# Minibinder design against a bacterial thiamine-binding protein domain

The binder covers the edge of a β-strand and the neighboring helix on its target, a bacterial thiamine-binding protein domain-containing protein. The strand offers backbone hydrogen bonds, while the helix presents both aromatic and polar side chains. All structures and effects on binding described here come from computation rather than experiment.

Target sequence: MAIVEISVAPLGTGEGGVSRYVAACVELVKASGLNYELTPMGTVIEGEIDELFPLLQRMHEAPFGMAAQRVSTLIKLDDRRDGAAHDLKGKVAVVEDRMKTHPNG

Starting binder, 77 residues: GAVDLVSEMTIPLYNFSLKTLRYVRRWAKAQGYKVRYEADDDGYEDVLAAADDDDDDDDDESYNRVRIFLRRRRKKQ

Structure prediction before any mutation:
Amino acid sequence: MAIVEISVAPLGTGEGGVSRYVAACVELVKASGLNYELTPMGTVIEGEIDELFPLLQRMHEAPFGMAAQRVSTLIKLDDRRDGAAHDLKGKVAVVEDRMKTHPNG
Amino acid sequence: GAVDLVSEMTIPLYNFSLKTLRYVRRWAKAQGYKVRYEADDDGYEDVLAAADDDDDDDDDESYNRVRIFLRRRRKKQ
Repeated sequence: MAIVEISVAPLGTGEGGVSRYVAACVELVKASGLNYELTPMGTVIEGEIDELFPLLQRMHEAPFGMAAQRVSTLIKLDDRRDGAAHDLKGKVAVVEDRMKTHPNG
Repeated sequence: GAVDLVSEMTIPLYNFSLKTLRYVRRWAKAQGYKVRYEADDDGYEDVLAAADDDDDDDDDESYNRVRIFLRRRRKKQ
């Protein structure tokens, strides 16, 4: 399980508004079925690496279909591959991390 | 048209395994990105050397951080 924060920044469109690009990216995240949380600056998504990266690529590409010619994307990835359970709201790195707070994810 | 599309990605990886780094490298190359690496403490050469060793013996080793920079330019025609 990994957690990513993705921010997609289209450039060179002649229009600096980001709301419609964000909406397109949110629709892709919703369709993916992965756990996510929207923020004003981007999107936090939880999943396996091989589930995340196809989604992240689609999100990066979406603005090109909306007249963008340059897209700069930041993907902050925390892999946390130590077997501890990951929780978007309760990320904890403790010695007693055997708790299972979300059996279905 | 002959308009160039420019993709830039910055991927700071934290607490990552070699398995994850190898995946990202393979994915980026398959997508046609030029790849560059940067680490805060100049440790990225050790991480890259370990990642180039395609043995599966130490995929559970954890690394603190590396930054991956991807760039791709393609024509829309």

The binder's first strand pairs with target residues Gln69 to Asp79, and its first helix lies against target Ile49, Phe53 and Gln57. Each mutant is built on and compared with the incumbent, the best design so far. Replacements are always in the binder, and the residues they touch belong to the target.

## 1. L5Y, S7M, E8D, Y14M

All four sit on the first strand. Leu5 rests on Phe64 and Gln69, Ser7 hydrogen-bonds to His60, Glu8 forms a salt bridge with Arg70, and Tyr14 lies against Lys76 and Asp78. The mutant is predicted to be severely damaging, and no reliable complex emerges. Methionine may crowd His60, and the shorter aspartate may reach Arg70 poorly.

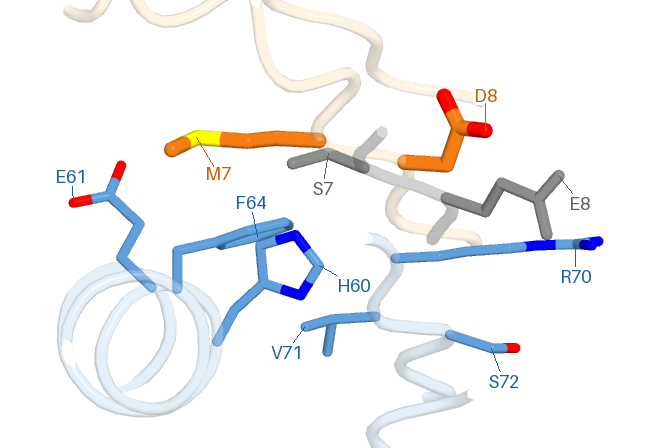
E8D and S7M near target His60, Phe64 and Arg70, with old side chains gray, new ones orange and target residues blue. In every panel, a dashed line is a polar contact in that particular model; the text goes by what most predictions agree on, which may be fewer bonds.

## 2. E8K, I11V, L13K, Y14R

Along the same strand, Glu8 pairs with Arg70, Ile11 touches Ile75, Leu13 touches Leu77, and Tyr14 meets Lys76 and Asp78. These replacements are predicted to diminish binding sharply. The binder's placement becomes uncertain, plausibly because lysines now face both a positive arginine and a nonpolar leucine.

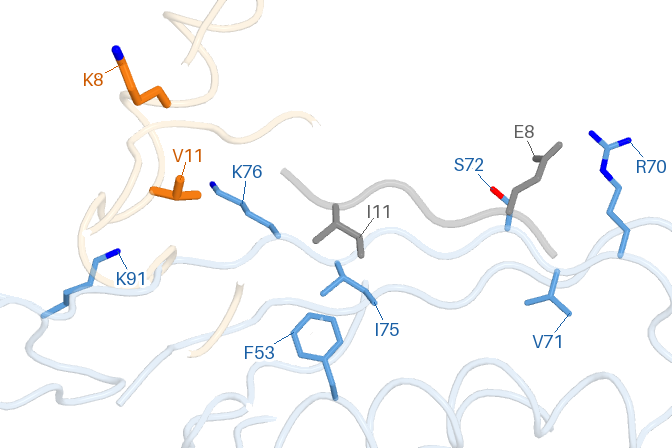
E8K and I11V laid onto the incumbent's pose, near target Arg70, Phe53 and Ile75.

## 3. P12A, Y14H, R71P, R74L

Pro12 rests on Leu74 and Lys76, and Tyr14 on Lys76 and Asp78. On the third strand, Arg71 sits near the like-charged Arg70 and Arg74 pairs with Glu61. The combination is predicted to be deleterious. Ala12, which has the amide hydrogen proline lacks, gains a backbone bond to Ile75. Lost packing at 12 and 14 and the missing salt bridge may outweigh this, and Pro71 could distort its strand.

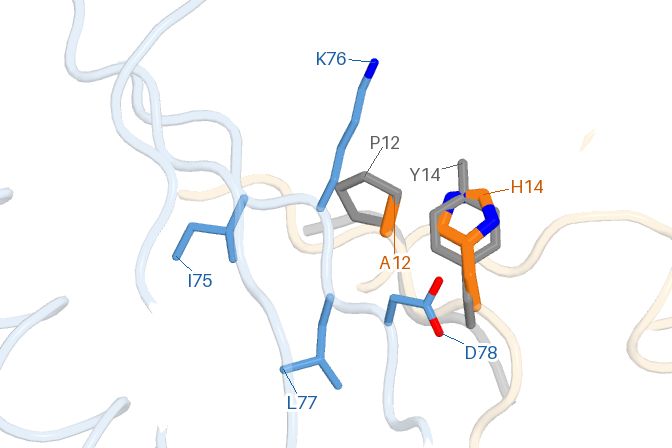
Y14H and P12A near target Ile75, Lys76 and Asp78, with the incumbent laid onto the new pose.

## 4. Y14E, W27F, D57E, R74Y

Tyr14 contacts Lys76 and Asp78, helical Trp27 covers Phe53 and Gln57, Arg74 pairs with Glu61, and loop residue Asp57 has no steady partner. The mutant is predicted to diminish binding. Phe27 still covers Phe53, but Tyr74 offers Glu61 only a hydrogen bond, and backbone pairing with Leu77 and Asp79 is lost. A frayed strand end may contribute.

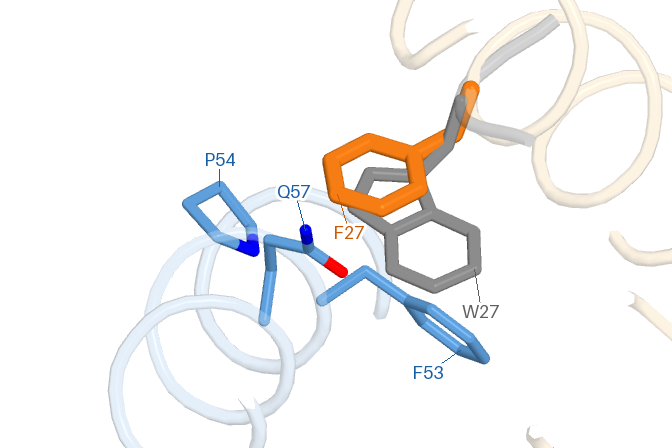
W27F near target Phe53, Pro54 and Gln57, with the incumbent laid onto the new pose.

## 5. P12E, Y14E, W27F, E61V

Pro12 and Tyr14 both touch Lys76, Trp27 sits on Phe53 and Gln57, and the binder's own Glu61 is in a loop with no steady contact. This set is predicted to be neutral, so the incumbent stays. Glu12 adds a backbone bond to Ile75, while Glu14 stays paired but approaches the negative Asp78, effects that may cancel. Y14E and W27F therefore need not carry the cost seen in mutant 4.

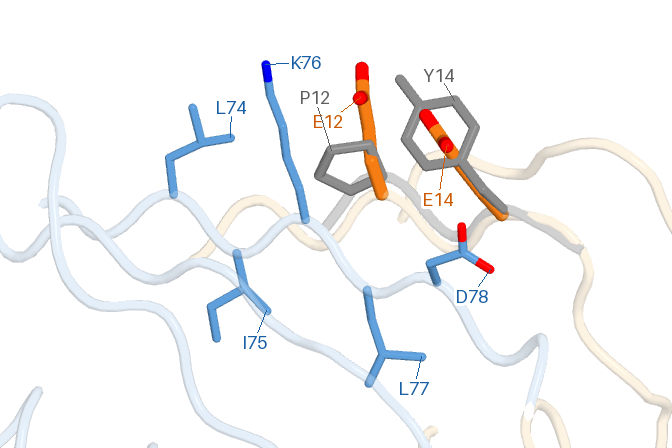
Y14E and P12E beside target Leu74, Lys76 and Asp78.

## 6. M9R, R71G, R72K, R74T

Met9 leans on His60, Arg71 lies near Arg70, and Arg72 and Arg74 form salt bridges with Glu61. The prediction is strongly deleterious, with no dependable binding mode. Putting a charge in methionine's place while altering both partners of Glu61 probably disrupts the contact with the target helix.

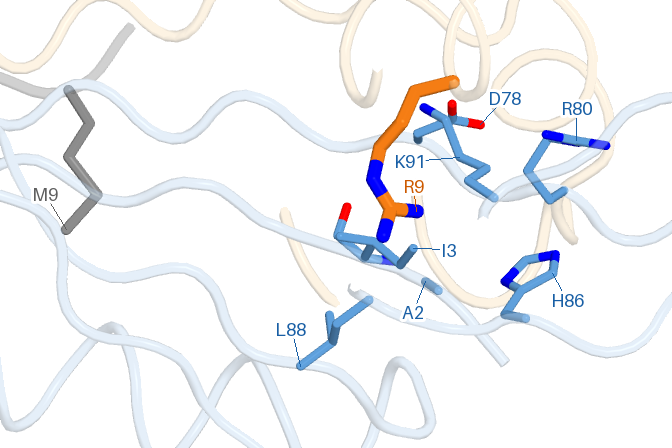
M9R laid onto the incumbent's pose, with target Asp78, Arg80 and His86 among the residues drawn.

## 7. G1Q, P12K, W27F, L48I

Pro12 touches Leu74 and Lys76, and Trp27 touches Phe53 and Gln57. Terminal Gly1 and second-helix Leu48 make no lasting contact. The replacements are predicted to be tolerated, without displacing the incumbent. Lys12 keeps proline's packing and adds the Ile75 backbone bond, and Phe27 retains both partners. Position 12 seems to accept either charge.

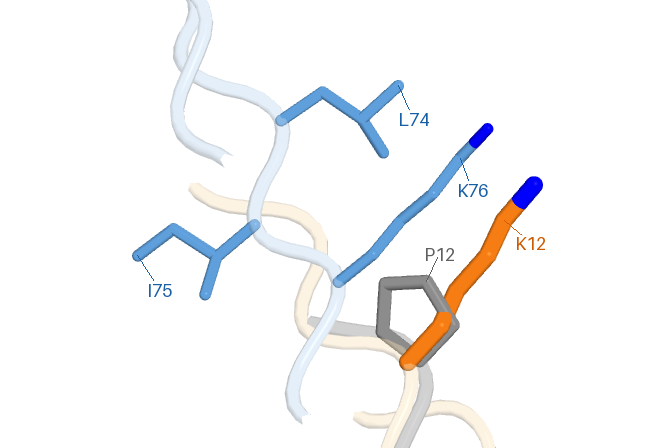
P12K near target Leu74, Ile75 and Lys76, with the incumbent laid onto the new pose.

## 8. M9Q, W27T, K76V

Met9 contacts His60, Trp27 lies over Phe53 and Gln57, and third-strand Lys76 grazes Phe64. A large loss of binding is predicted, and the model finds no convincing arrangement. Threonine is probably too small to cover Phe53 as an aromatic ring does, and glutamine makes position 9 more polar.

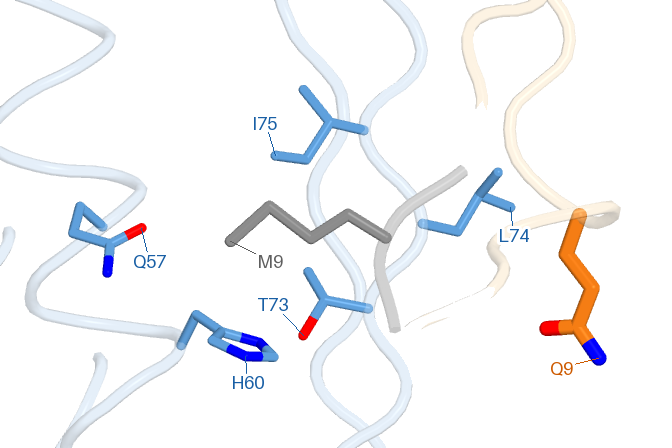
M9Q laid onto the incumbent's pose, near target Gln57, His60 and Thr73.

## 9. V6I, P12E, Y14E, S62R

Val6 rests on Arg70, Pro12 on Leu74 and Lys76, and Tyr14 on Lys76 and Asp78. Loop residue Ser62 has no steady partner. The mutant is predicted to be beneficial and becomes the incumbent, carrying all four replacements forward. Arg62 forms a salt bridge with Asp79, hydrogen-bonds to its backbone and lies against Arg81. Ile6 keeps valine's contacts, and the glutamates behave as in mutant 5. That neutral comparison points toward S62R or V6I, though neither is isolated.

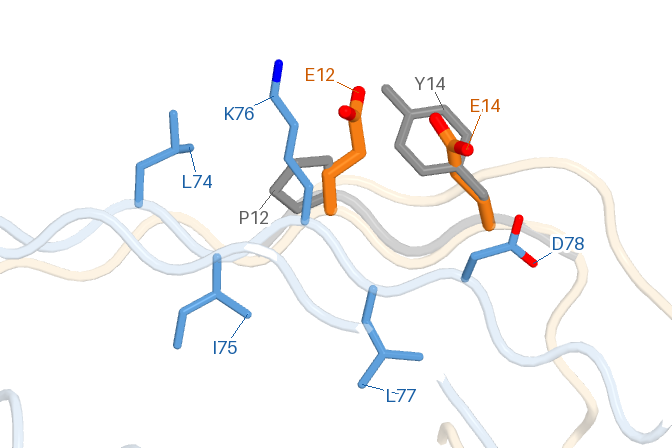
Y14E and P12E along target Ile75, Lys76, Leu77 and Asp78.

## 10. S7L, F16A, W27N

Ser7 hydrogen-bonds to His60, loop residue Phe16 lies on Asp79, and Trp27 covers Phe53 and Gln57. Together the replacements are predicted to be highly damaging, leaving the complex ill-defined. Leucine cannot make serine's hydrogen bond, and removing the aromatic rings likely strips away much packing.

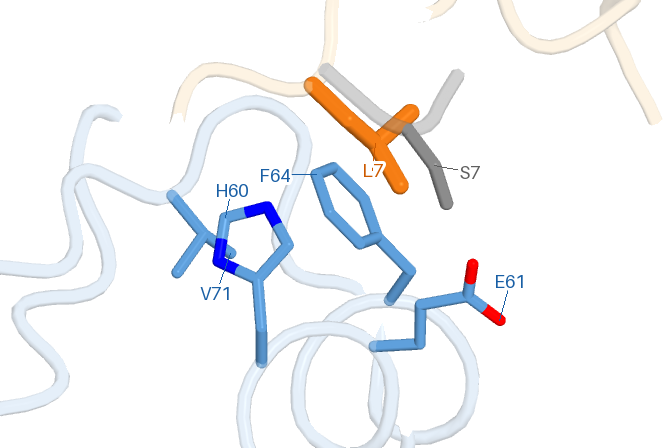
S7L near target His60, Glu61 and Phe64.

## 11. V3T, S7N, W27Y

Val3 touches Gln69 at the start of the strand, Ser7 bonds to His60, and Trp27 meets Phe53 and Gln57. This mutant is predicted to diminish binding greatly. Thr3 loses Gln69 and binder Gln31 loses Gln57, yet Asn7 hydrogen-bonds to His60 and Glu61, and Tyr27 still covers Phe53. The contacts do not explain so large a drop.

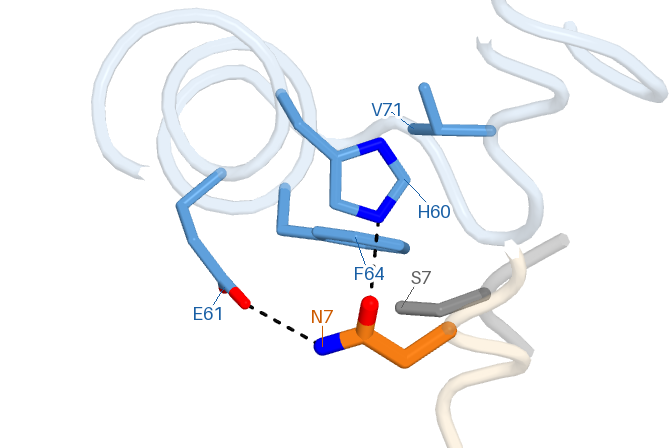
S7N among target His60, Glu61 and Phe64.

## 12. D4L, A51I, K75I

First-strand Asp4 only brushes Gln69, while second-helix Ala51 and third-strand Lys75 have no regular partners. The trio is predicted to boost binding, and all three pass into the new incumbent. No contact is gained, and Arg62 loses its salt bridge with Asp79. The nonpolar residues might stabilize the binder's own fold, but the interface offers no explanation.

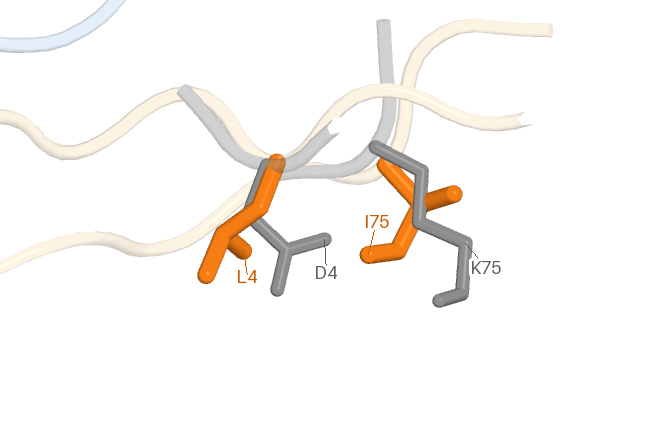
D4L and K75I, with no target residue close enough to be drawn.

## 13. T10I, L13A, Q31N, D57A

On the strand, Thr10 touches Leu74 and Leu13 touches Leu77. Helical Gln31 rests on Gln57, and the binder's Asp57 has no steady contact. The result is predicted to be deleterious. Ile10 keeps threonine's contacts, Asn31 hydrogen-bonds to Gln57, and the Arg62 salt bridge returns. Ala13 still reaches Leu77 but presumably buries less of it.

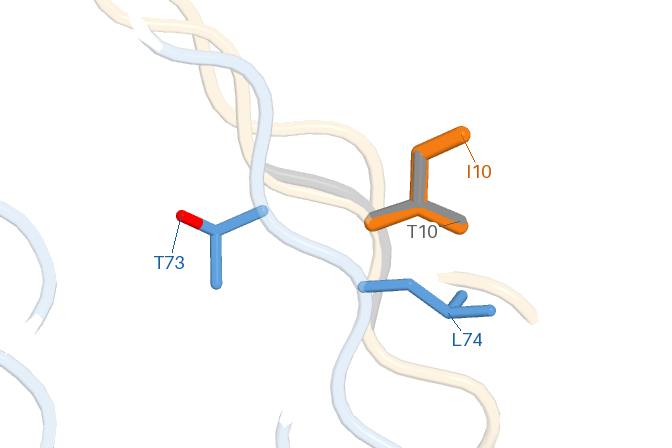
T10I beside target Thr73 and Leu74.

## 14. I6V, M9F, L13A

Ile6 lies on Arg70, Met9 on His60 and Leu13 on Leu77. Binding is predicted to diminish. Val6 and Ala13 keep their partners, and Phe9 extends to Thr73 and Ile75. The L13A shared with mutant 13 is a suspect, although the bulkier ring or the return to valine could also matter.

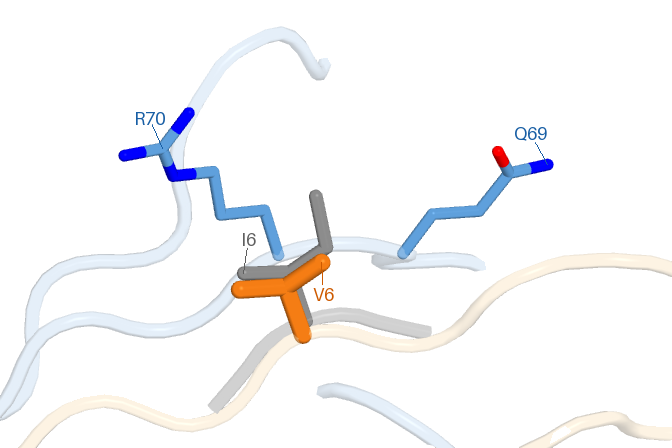
I6V beside target Gln69 and Arg70.

## 15. L4R, E12Y, L13V

Leu4 skims Gln69, Glu12 rests on Lys76, and Leu13 contacts Leu77. These replacements are predicted to be damaging. Arg4 remains peripheral, Tyr12 adds packing on Leu74, and Val13 still touches Leu77, while binder Ser7 shifts its packing from His60 to Phe64. Shortening residue 13 again accompanies a loss, suggesting that leucine's reach matters.

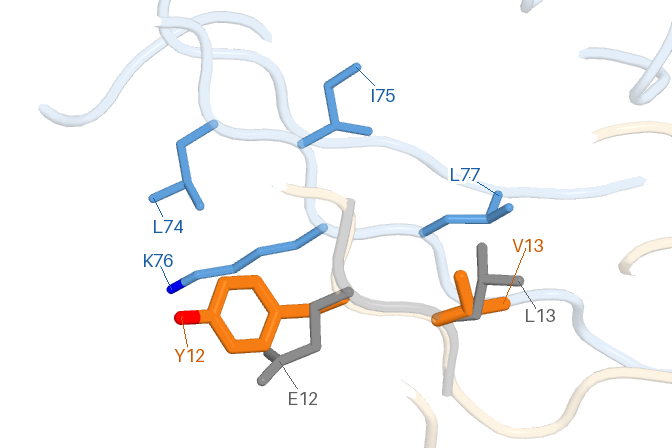
E12Y and L13V along target Leu74, Lys76 and Leu77.

## 16. V3I, L5I, E8Q, I11Q

Val3 touches Gln69, Leu5 touches Phe64 and Gln69, Glu8 pairs with Arg70, and Ile11 rests on Ile75. The mutant is predicted to be strongly deleterious. Both new isoleucines preserve their contacts, but Gln8 reduces the salt bridge to a hydrogen bond, and Gln11 places a polar amide against Phe53 and Ile75. Either could account for the drop.

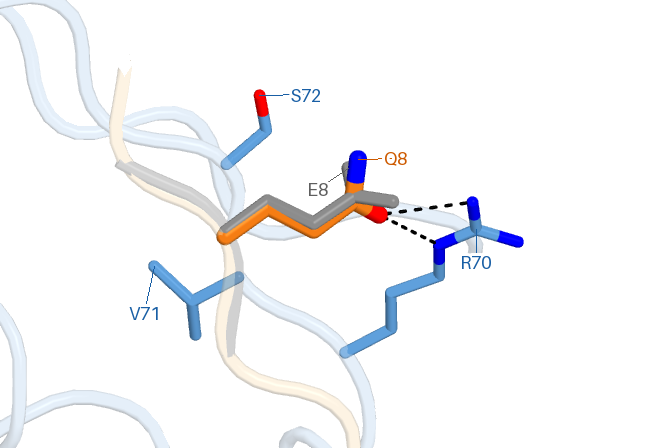
E8Q near target Arg70, Val71 and Ser72.

## 17. L4E, T10I, E14F, D53S

Leu4 grazes Gln69, Thr10 touches Leu74, Glu14 sits near Asp78, and loop residue Asp53 has no steady partner. The set is predicted to be neutral, and the incumbent remains. Glu4 and Ile10 keep the old contacts, while Phe14 removes the like-charge pairing and lies on Lys76. Backbone pairing survives and may matter more here than side-chain identity. T10I now seems a less likely cause of mutant 13's loss.

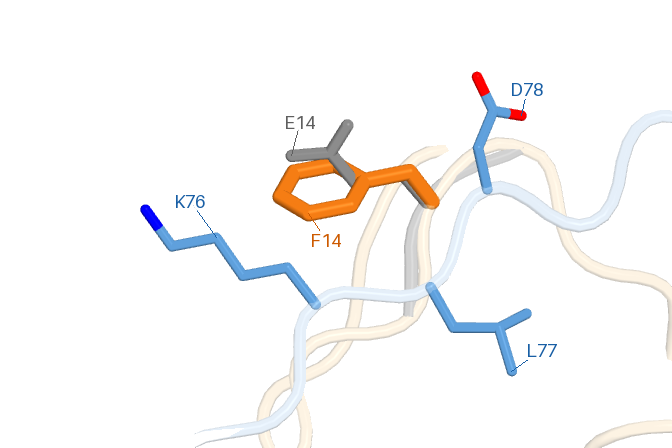
E14F beside target Lys76, Leu77 and Asp78.

## 18. I6L, E8L, L13G, R72Y

Ile6 and Glu8 engage Arg70, Leu13 rests on Leu77, and Arg72 pairs with Glu61. The combination is predicted to be very damaging, and no trustworthy pose results. Leu8 and Tyr72 cannot form salt bridges, while glycine removes a side chain and may loosen the strand.

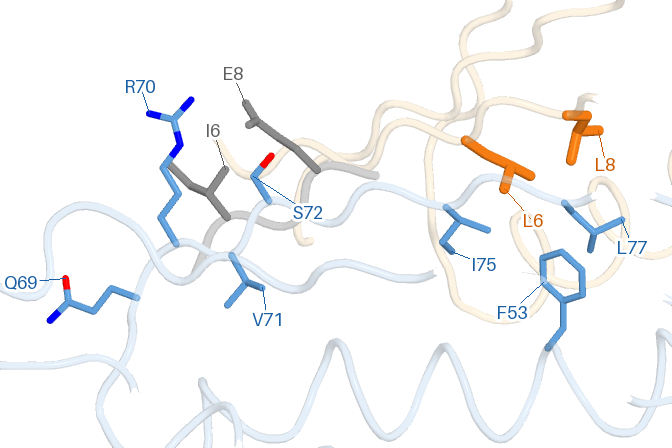
E8L and I6L laid onto the incumbent's pose, near target Gln69, Arg70 and Ser72.

## 19. L5I, E14Y, Y23N, R72L

Leu5 contacts Phe64 and Gln69, Glu14 neighbors Asp78, helical Tyr23 spans Ile49, Asp50 and Phe53, and Arg72 pairs with Glu61. The mutant is predicted to diminish binding. Ile5 keeps its partners and Tyr14 rests on Asp78, but Asn23 and Leu72 lose steady contact with the target. The missing aromatic cover and salt bridge are the likeliest causes.

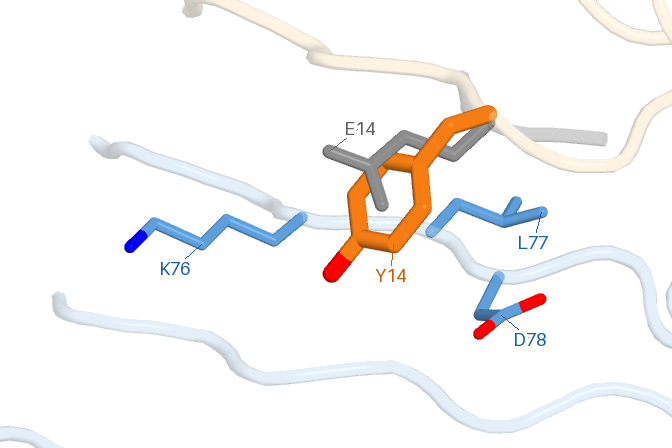
E14Y beside target Lys76, Leu77 and Asp78.

## What the predictions favor

The best design is mutant 12, which is predicted to bind better than the start and has a confidently modelled interface. It carries D4L, V6I, P12E, Y14E, A51I, S62R and K75I.

Final sequence: GAVLLISEMTIELENFSLKTLRYVRRWAKAQGYKVRYEADDDGYEDVLAAIDDDDDDDDDERYNRVRIFLRRRRIKQ

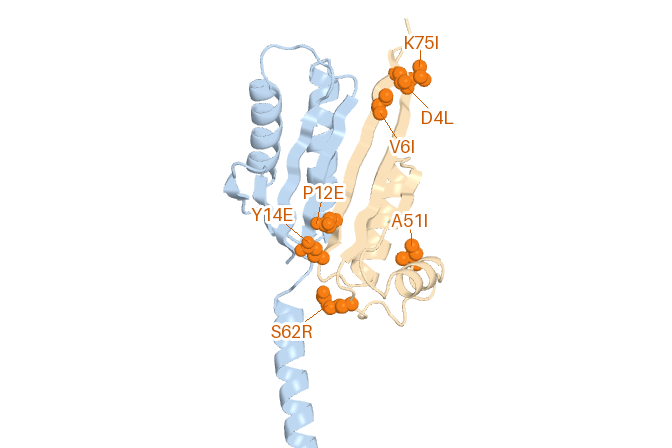
The final complex, with the target pale blue, the binder pale orange and side chains that differ from the start as orange spheres.

Because every mutant combines replacements, individual preferences are inferred. The predictions favor a binder strand paired with the target backbone from Gln69 to Asp79. On that strand they favor glutamate at 8 opposite Arg70, a small serine at 7 beside His60, and nonpolar Met9, Ile11 and Leu13 against His60, Ile75 and Leu77. Binder positions 10, 12 and 14 are more permissive.

Against the target helix, the models prefer aromatic rings at binder positions 23 and 27 over Phe53, with tryptophan or phenylalanine acceptable at 27, and arginines at 72 and 74 facing Glu61. An arginine at 62 can reach target Asp79.

The changes to avoid are those seen only in mutants with weaker predicted binding: losing the Arg70 or Glu61 salt bridges, enlarging Ser7, shortening Leu13, making positions 9 or 11 polar, and putting small polar residues over Phe53.